Fitting a minibinder to the UPF0310 protein FHX73_112749

How does a binder grip a surface that offers so few large side chains? This site on FHX73_112749, an Actinomycetes protein, is rich in glycine and alanine, with leucines, histidines and a few charges scattered over its helices and loops. Every structure and binding verdict here is computed, not measured.

Target sequence: MKHWLGVVCREHVERGRRLGIAQLGHGRRPPLARLSAGDWLVYYSPRTRLRDGEPLQAFTALAEVADETIWQADEGDFKPHRRRVHYRPTTDAPIAGLRHALHLTAEPNWGYQLRRGLIELTEGDFALIRAAMTGPTREEPFAHDRT

Starting binder: QDSYAELIDELASLIENSSAENYEEKLVEFFEKFRKKLSGRGSKKEAKSELRRAFYAAAYLLGRGLNAESGKIDLKKGESIAKSALKAADQ

This is the structural model for those sequences.
């Protein structure tokens, strides 16, 4: 079982969530072929949309790879490869507060590595990102403190 | 294994499930346990680096949990609490 970071704008993350799919590398097959059933995929979104969006710089989805099947969708002039995944309920986790806690962001060239579009995460980084995305929401998880 | 990932999961659970009255004591216990697991295992530099990452992980999770109602993360407050707990664990 491996843990992956996929770099995808939020708009495309939301489409993938609605369809229950993963689509990476502009619809190419090779990034999807690196995944195995039971692997975990974390999405990091630098922006809300690919070209004209706003900066976001947050982890935006968490999904489990459902099976080994890779198929090619037909959307007219665009025929992207897709893989079935199961999305978990999560909230966005901005990366800024996590930069000192992650191995991912410890290296000087970590931003360059995001250009690869798919990166393997350490178990520790995955555990922290998962905790940040599934942790306390607007519903309080413990008693409010007056002091 | 008794990995860094398992310690991060333990930390997250501790923060989510603790009351305001006892979470600081639990956090001190966590850092004491974490430091012991790192000692004698590898280089002192690597152990210090891992402890530093665990400190910032605690600060983030505390800062988010303490401000869940507002939707904001108070990293300064989270760091203050984590620093106090880590200092107390340095006995």
């Amino acid at each position: 079982m491996k843990h992956w970071l996929g770099v995808v704008c939020r708009e495309h993350v939301e489409r993938g969530r609605r369809l229950g799919i993963a689509q990476l590398g502009h619809g190419r097959r090779p990034p999807l072929a690196r995944l195995s059933a039971g692997d975990w995929l974390v999405y990091y979104s630098p922006r809300t949309r690919l070209r004209d969006g706003e900066p976001l710089q947050a982890f935006t989805a968490l999904a489990e790879v459902a099976d080994e099947t890779i198929w090619q969708a037909d959307e007219g002039d665009f025929k992207p490869h897709r893989r079935r995944v199961h999305y978990r309920p999560t909230t966005d986790a901005p990366i800024a507060g996590l930069r000192h806690a992650l191995h991912l962001t410890a290296e000087p060239n970590w931003g360059y590595q995001l250009r690869r579009g798919l990166i393997e995460l350490t178990e520790g980084d995955f555990a922290l990102i998962r905790a940040a995305m599934t942790g306390p929401t607007r519903e309080e998880p413990f008693a409010h403190d007056r002091t | 294994q008794d990995s860094y990932a398992e310690l991060i999961d333990e930390l997250a659970s501790l923060i989510e499930n603790s009351s305001a009255e006892n979470y600081e004591e639990k956090l001190v216990e966590f850092f004491e346990k974490f430091r012991k697991k790192l000692s004698g295992r590898g280089s002192k530099k690597e152990a210090k680096s891992e402890l530093r990452r665990a400190f910032y992980a605690a600060a983030y999770l505390l800062g988010r949990g303490l401000n869940a109602e507002s939707g904001k993360i108070d990293l300064k407050k989270g760091e203050s609490i984590a620093k106090s707990a880590l200092k107390a664990a340095d006995q």

The 91-residue binder meets the site mainly with helices 1 and 3. Below, residues numbered under 90 are the binder's and the rest are the target's. Each design is built on and compared with the best so far, called the reference.

What does D9E+I15L do? In helix 1, D9 forms a salt bridge with target R130, and I15 grazes F142.

Prediction: The design is a better predicted binder and becomes the reference. Both contacts survive, while binder Y4 gains a hydrogen bond to the A101 backbone and Y23 reaches F142. Glutamate's longer reach may ease the fit, but the edits are not separated.

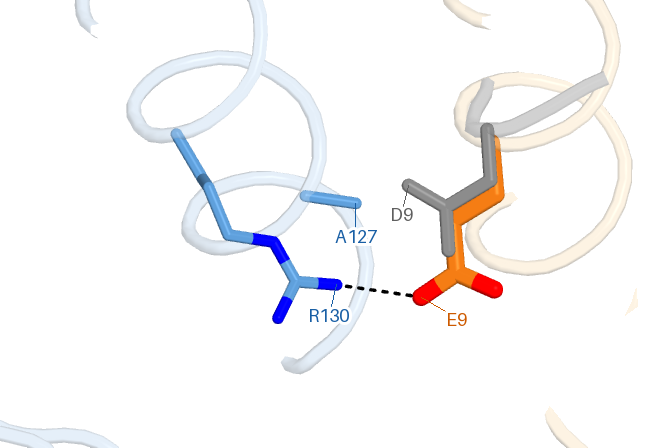
D9E beside target A127 and R130, with the old side chain gray, the new one orange and the target blue. Here and below, any dashes link polar atoms that lie close in one sampled model; only those that persist from model to model count as bonds in the text.

How does A20P+S49E+R64K fare? A20 in helix 2 brushes F142. In helix 3, S49 has no lasting contact, while R64 hydrogen-bonds to T91 and the A132 backbone.

Prediction: By the model, binding is more likely, and all three edits carry forward. K64 rests against A132 without those bonds, and P20 and E49 stay clear of the target. The contacts do not explain the gain.

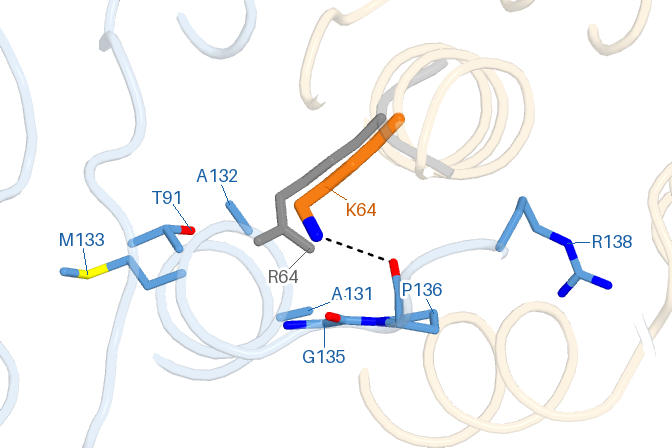
R64K with target T91, A132 and the loop around P136.

What about P20K+A57V? P20 is off the interface, and A57 in helix 3 sits against target L128.

Prediction: This is a far poorer predicted binder. K20 skims F142 and V57 still meets L128, but the pose shifts and E9 loses its salt bridge. Branched valine may crowd the space, though P20K could contribute.

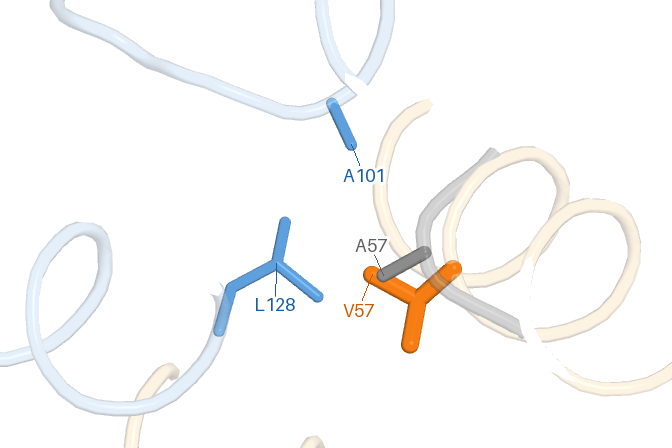
A57V facing target A101 and L128.

What follows from Y4A, which removes a helix 1 ring lying against target G124?

Prediction: The design is more likely to bind, by the model, and is the new reference. A4 makes no lasting contact, but I8 now reaches G124 and R53 hydrogen-bonds to H103. Removing the ring probably lets these neighbours settle closer.

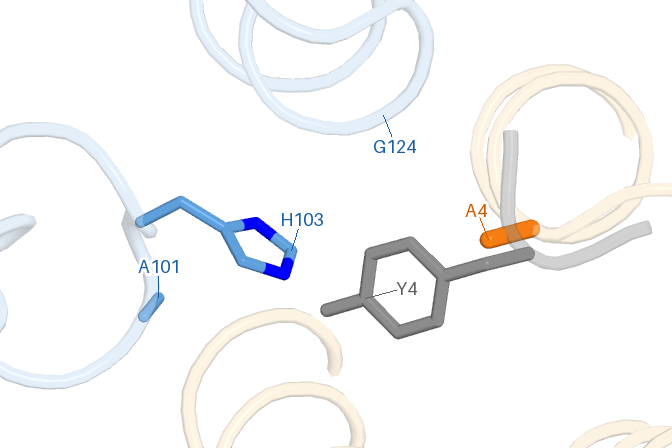
Y4A near target A101, H103 and G124.

How does A5V+R53Y+L61A compare? A5 in helix 1 touches E123. In helix 3, R53 lies along A101, L102 and H103, and L61 meets L128.

Prediction: Binding is far less likely, by the model, which cannot place this binder reliably. Three contact residues change together, so none can be singled out.

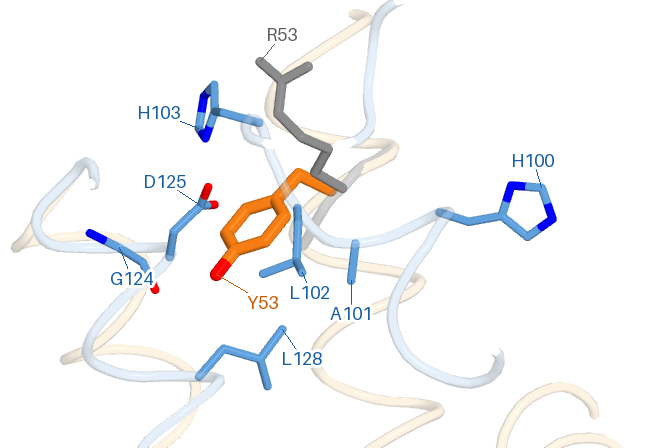
R53Y, laid onto the earlier design's pose, near target H100 through H103.

What happens with E16Y+Y60I+L61I? E16 in helix 1 touches P136, Y60 in helix 3 covers G97, L98 and A132, and L61 meets L128.

Prediction: A far poorer predicted binder results. Y16 bonds to the A131 backbone, but the pose shifts, I60 leaves G97 and A132, and I61 moves to A131. Branched isoleucine may be a poor substitute for a flat ring, although the other edits cloud that inference.

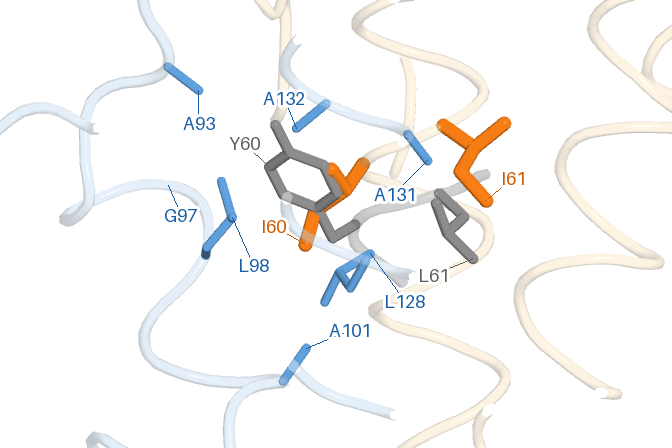
Y60I+L61I among target G97, L98, L128, A131 and A132.

Where does E16D+R52P+K64R lead? E16 touches P136, R52 in helix 3 grazes H100, and K64 contacts A132 and bonds to the T134 backbone.

Prediction: The model makes binding much less likely. D16 keeps P136, P52 loses touch, and R64 switches to A131 and G135. Proline lacks the backbone hydrogen that a helix needs, making it a plausible but unproven cause.

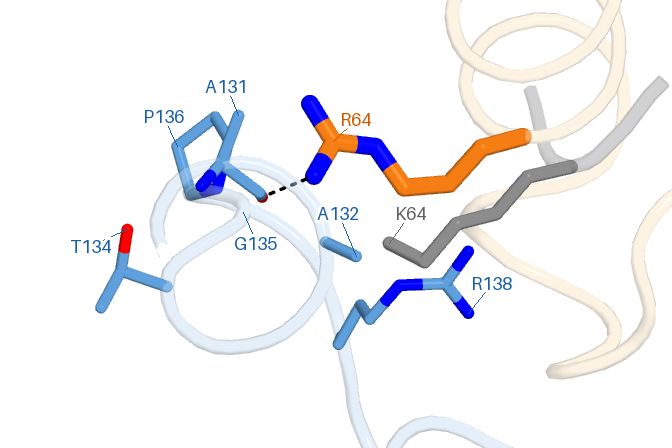
K64R beside target A131, A132, T134 and G135.

What does Y60W do to the tyrosine's seat on G97, L98 and A132?

Prediction: It gives a much poorer predicted binder. W60 keeps all three partners and adds A93, yet I8 loses G124 and A127. The larger ring probably props the binder out of position, so a local gain costs packing elsewhere.

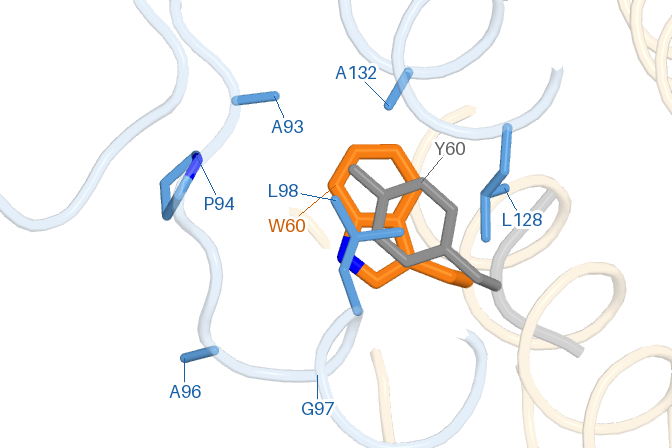
Y60W against target A93, G97, L98 and A132.

And I8L? In helix 1, I8 spans target G124, A127 and L128.

Prediction: The design is less likely to bind, by the model. L8 only skims G124. The two side chains are equal in size and similarly hydrophobic, so isoleucine's branch near the backbone probably supplies the fit.

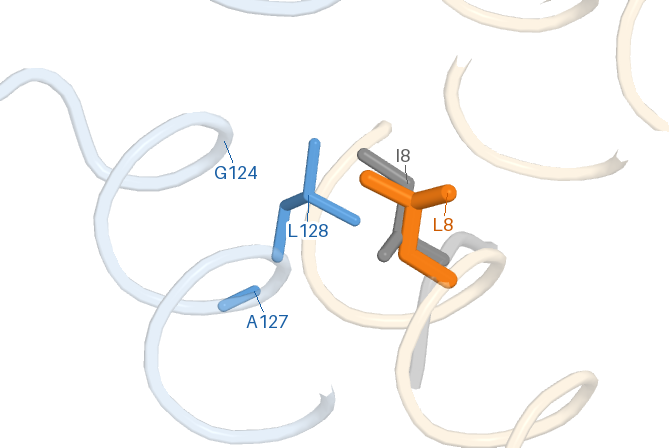
I8L facing target G124, A127 and L128.

What comes of S3L+E32K+G42L? S3 and G42 lie in loops and E32 in helix 2, none in sustained contact with the target.

Prediction: This is a poorer predicted binder. The new residues also stay clear, yet I8 loses G124 and K64 its T134 bond. An indirect effect, perhaps from losing a flexible loop glycine, is possible, but the contacts do not identify a cause.

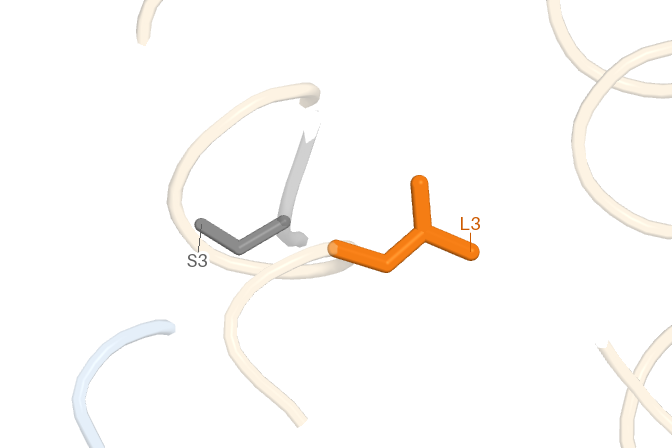
S3L, with no target residue close enough to draw.

How does helix 1 take A5Y+I8H+E16Q? A5 touches E123, I8 spans G124, A127 and L128, and E16 meets P136.

Prediction: By the model, the design is far less likely to bind. Y5 adds A127 and Q16 bonds to the T137 backbone, but H8 merely brushes G124. As with leucine, lost packing at position 8 is a likely contributor.

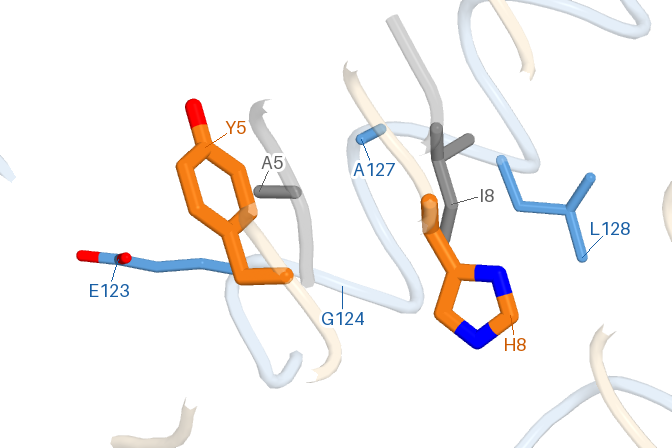
A5Y+I8H along target E123, G124, A127 and L128.

What about E9W+R52E+Y56M? In the current reference, E9 rests against A127, R52 grazes H100, and Y56 in helix 3 covers H100 and A101.

Prediction: The result is a far poorer predicted binder. W9 moves to R130 and A131, E52 loses contact, and M56 keeps both partners. Flexible methionine may cover them less well than a ring, but the added bulk at 9 or reversed charge at 52 could also matter.

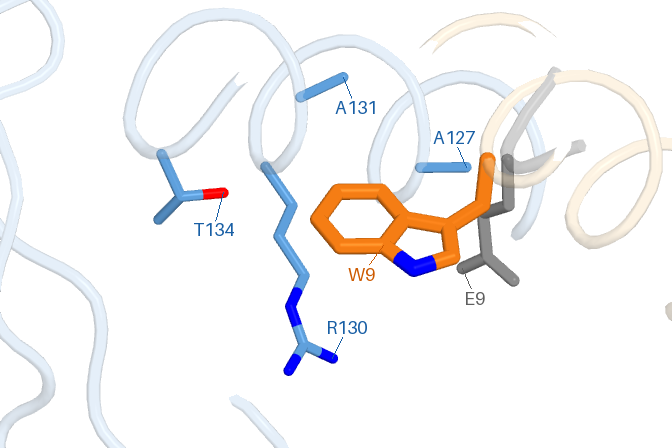
E9W near target A127, R130 and A131.

How does helix 3 respond to Y56F+Y60I+L62V? Y56 covers H100 and A101, Y60 covers G97, L98 and A132, and L62 has no regular target partner.

Prediction: Binding becomes much less likely, by the model. The pose shifts as F56 leaves H100 and I60 leaves G97, both reaching L128, while V62 stays clear. Both Y60I designs shift, which suggests, without isolating it, that the tyrosine sets the binder's position.

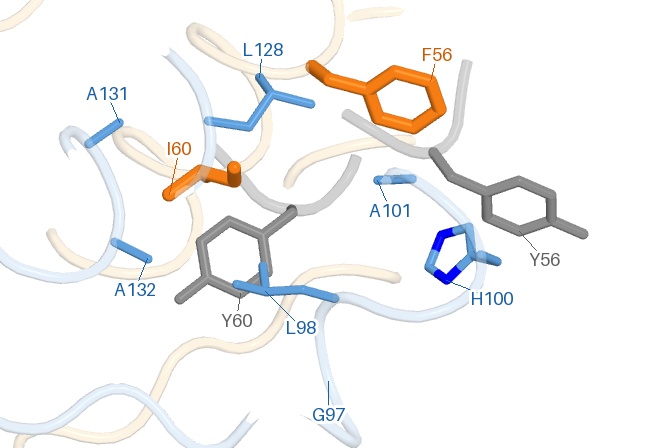
Y56F+Y60I among target G97, L98, H100, A101 and L128.

What does R53L+Y56M bring? R53 runs along A101 and L102 and bonds to H103, while Y56 covers H100 and A101.

Prediction: It is a much poorer predicted binder. M56 retains its partners, and L53 touches A101 and H103 but loses L102. Leucine's side chain cannot hydrogen-bond, which may account for part of the loss.

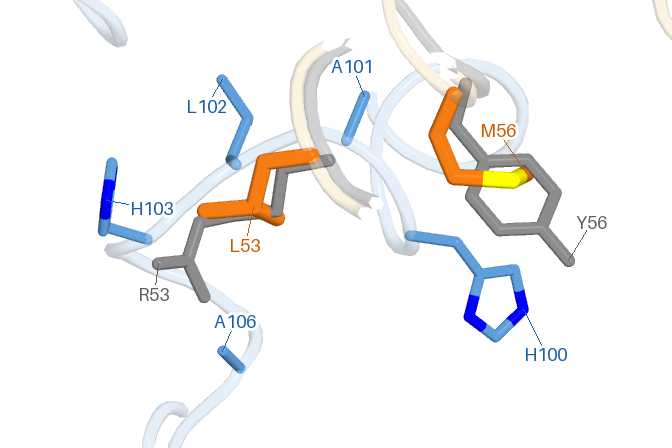
R53L+Y56M beside target H100 through H103.

What happens with R53Q alone, replacing the arginine that lines A101 through H103 with another polar residue?

Prediction: The model rates binding as far less likely. Q53 bonds to the A101 backbone and D125, but gives up arginine's packing and H103 bond, and L61 loses L128. Polarity alone seems insufficient: arginine probably suits this spot by combining a long packing surface with a hydrogen-bonding tip.

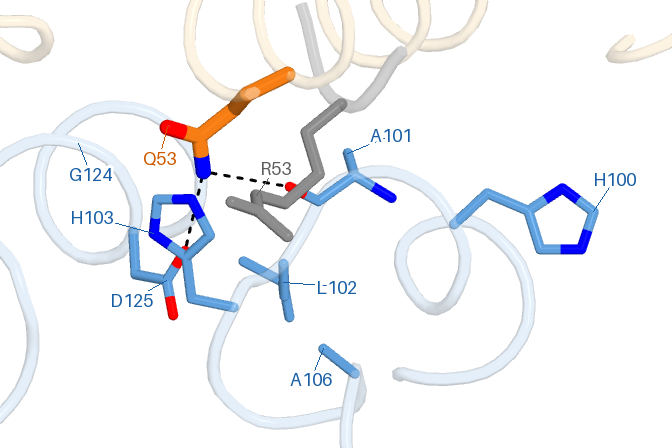
R53Q near target A101, H103 and D125.

What is the effect of E69A, where helix 3 just brushes target R138?

Prediction: The design is about as likely to bind, by the model, and the reference stays. A69 makes no lasting contact. Despite the opposite charges, the glancing E69 contact apparently adds little.

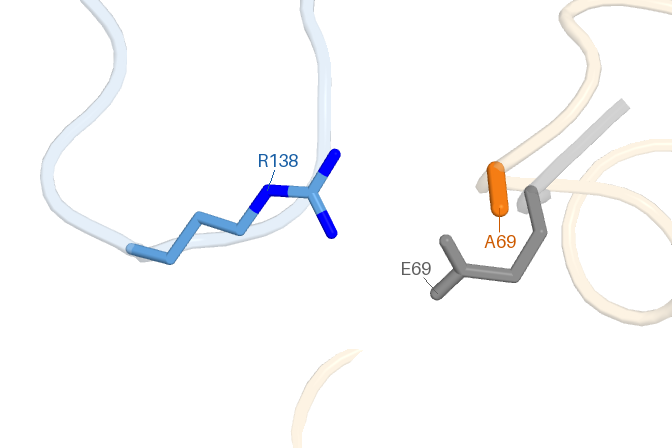
E69A near target R138.

How does A5I+I8Y compare? In helix 1, A5 touches E123 and I8 spans G124, A127 and L128.

Prediction: This is a far poorer predicted binder. I5 adds A127, Y8 keeps A127 and L128 but misses G124, and K64 loses its contacts. The combined bulk may disturb how the helices sit.

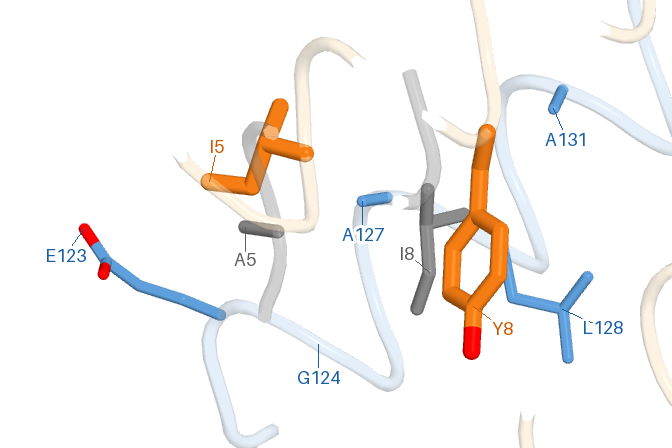
A5I+I8Y against target E123, G124, A127 and L128.

The best design overall carries Y4A+D9E+I15L+A20P+S49E+R64K. It is a far better predicted binder than the start, with a confidently modelled interface.

Final binder: QDSAAELIEELASLLENSSPENYEEKLVEFFEKFRKKLSGRGSKKEAKEELRRAFYAAAYLLGKGLNAESGKIDLKKGESIAKSALKAADQ

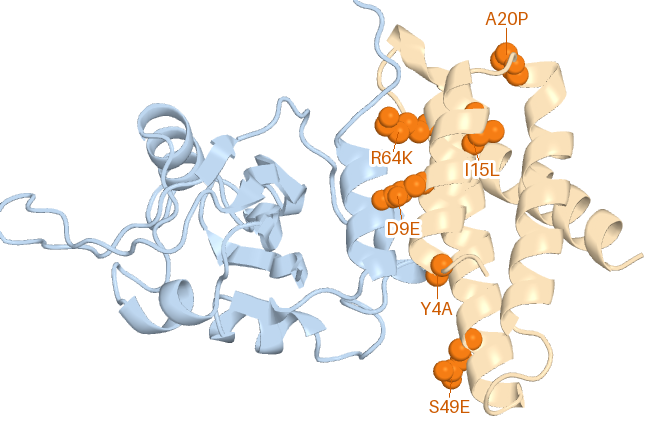
The final complex, with the target pale blue, the binder pale orange and the changed side chains as orange spheres.

What does this target want? The predictions favor exact shape over extra bulk. On binder helix 1, they favor a small residue at 4 and isoleucine at 8, spanning target G124, A127 and L128. On helix 3, they favor arginine at 53 along A101 through H103, and tyrosine at 60 over G97, L98 and A132. Single edits support each of these choices.

Evidence from combined edits is less certain, but favors keeping A5 by E123, E9 by A127, E16 by P136, Y56 over H100 and A101, A57 and L61 against L128, and K64 at A132 and T134. Position 69 tolerates alanine.

The predictions argue against leucine at 8, glutamine at 53 and tryptophan at 60 and, more tentatively, against larger residues at 5 and 57 or proline within helix 3. They give no reason to prize a new contact that displaces the packing around it.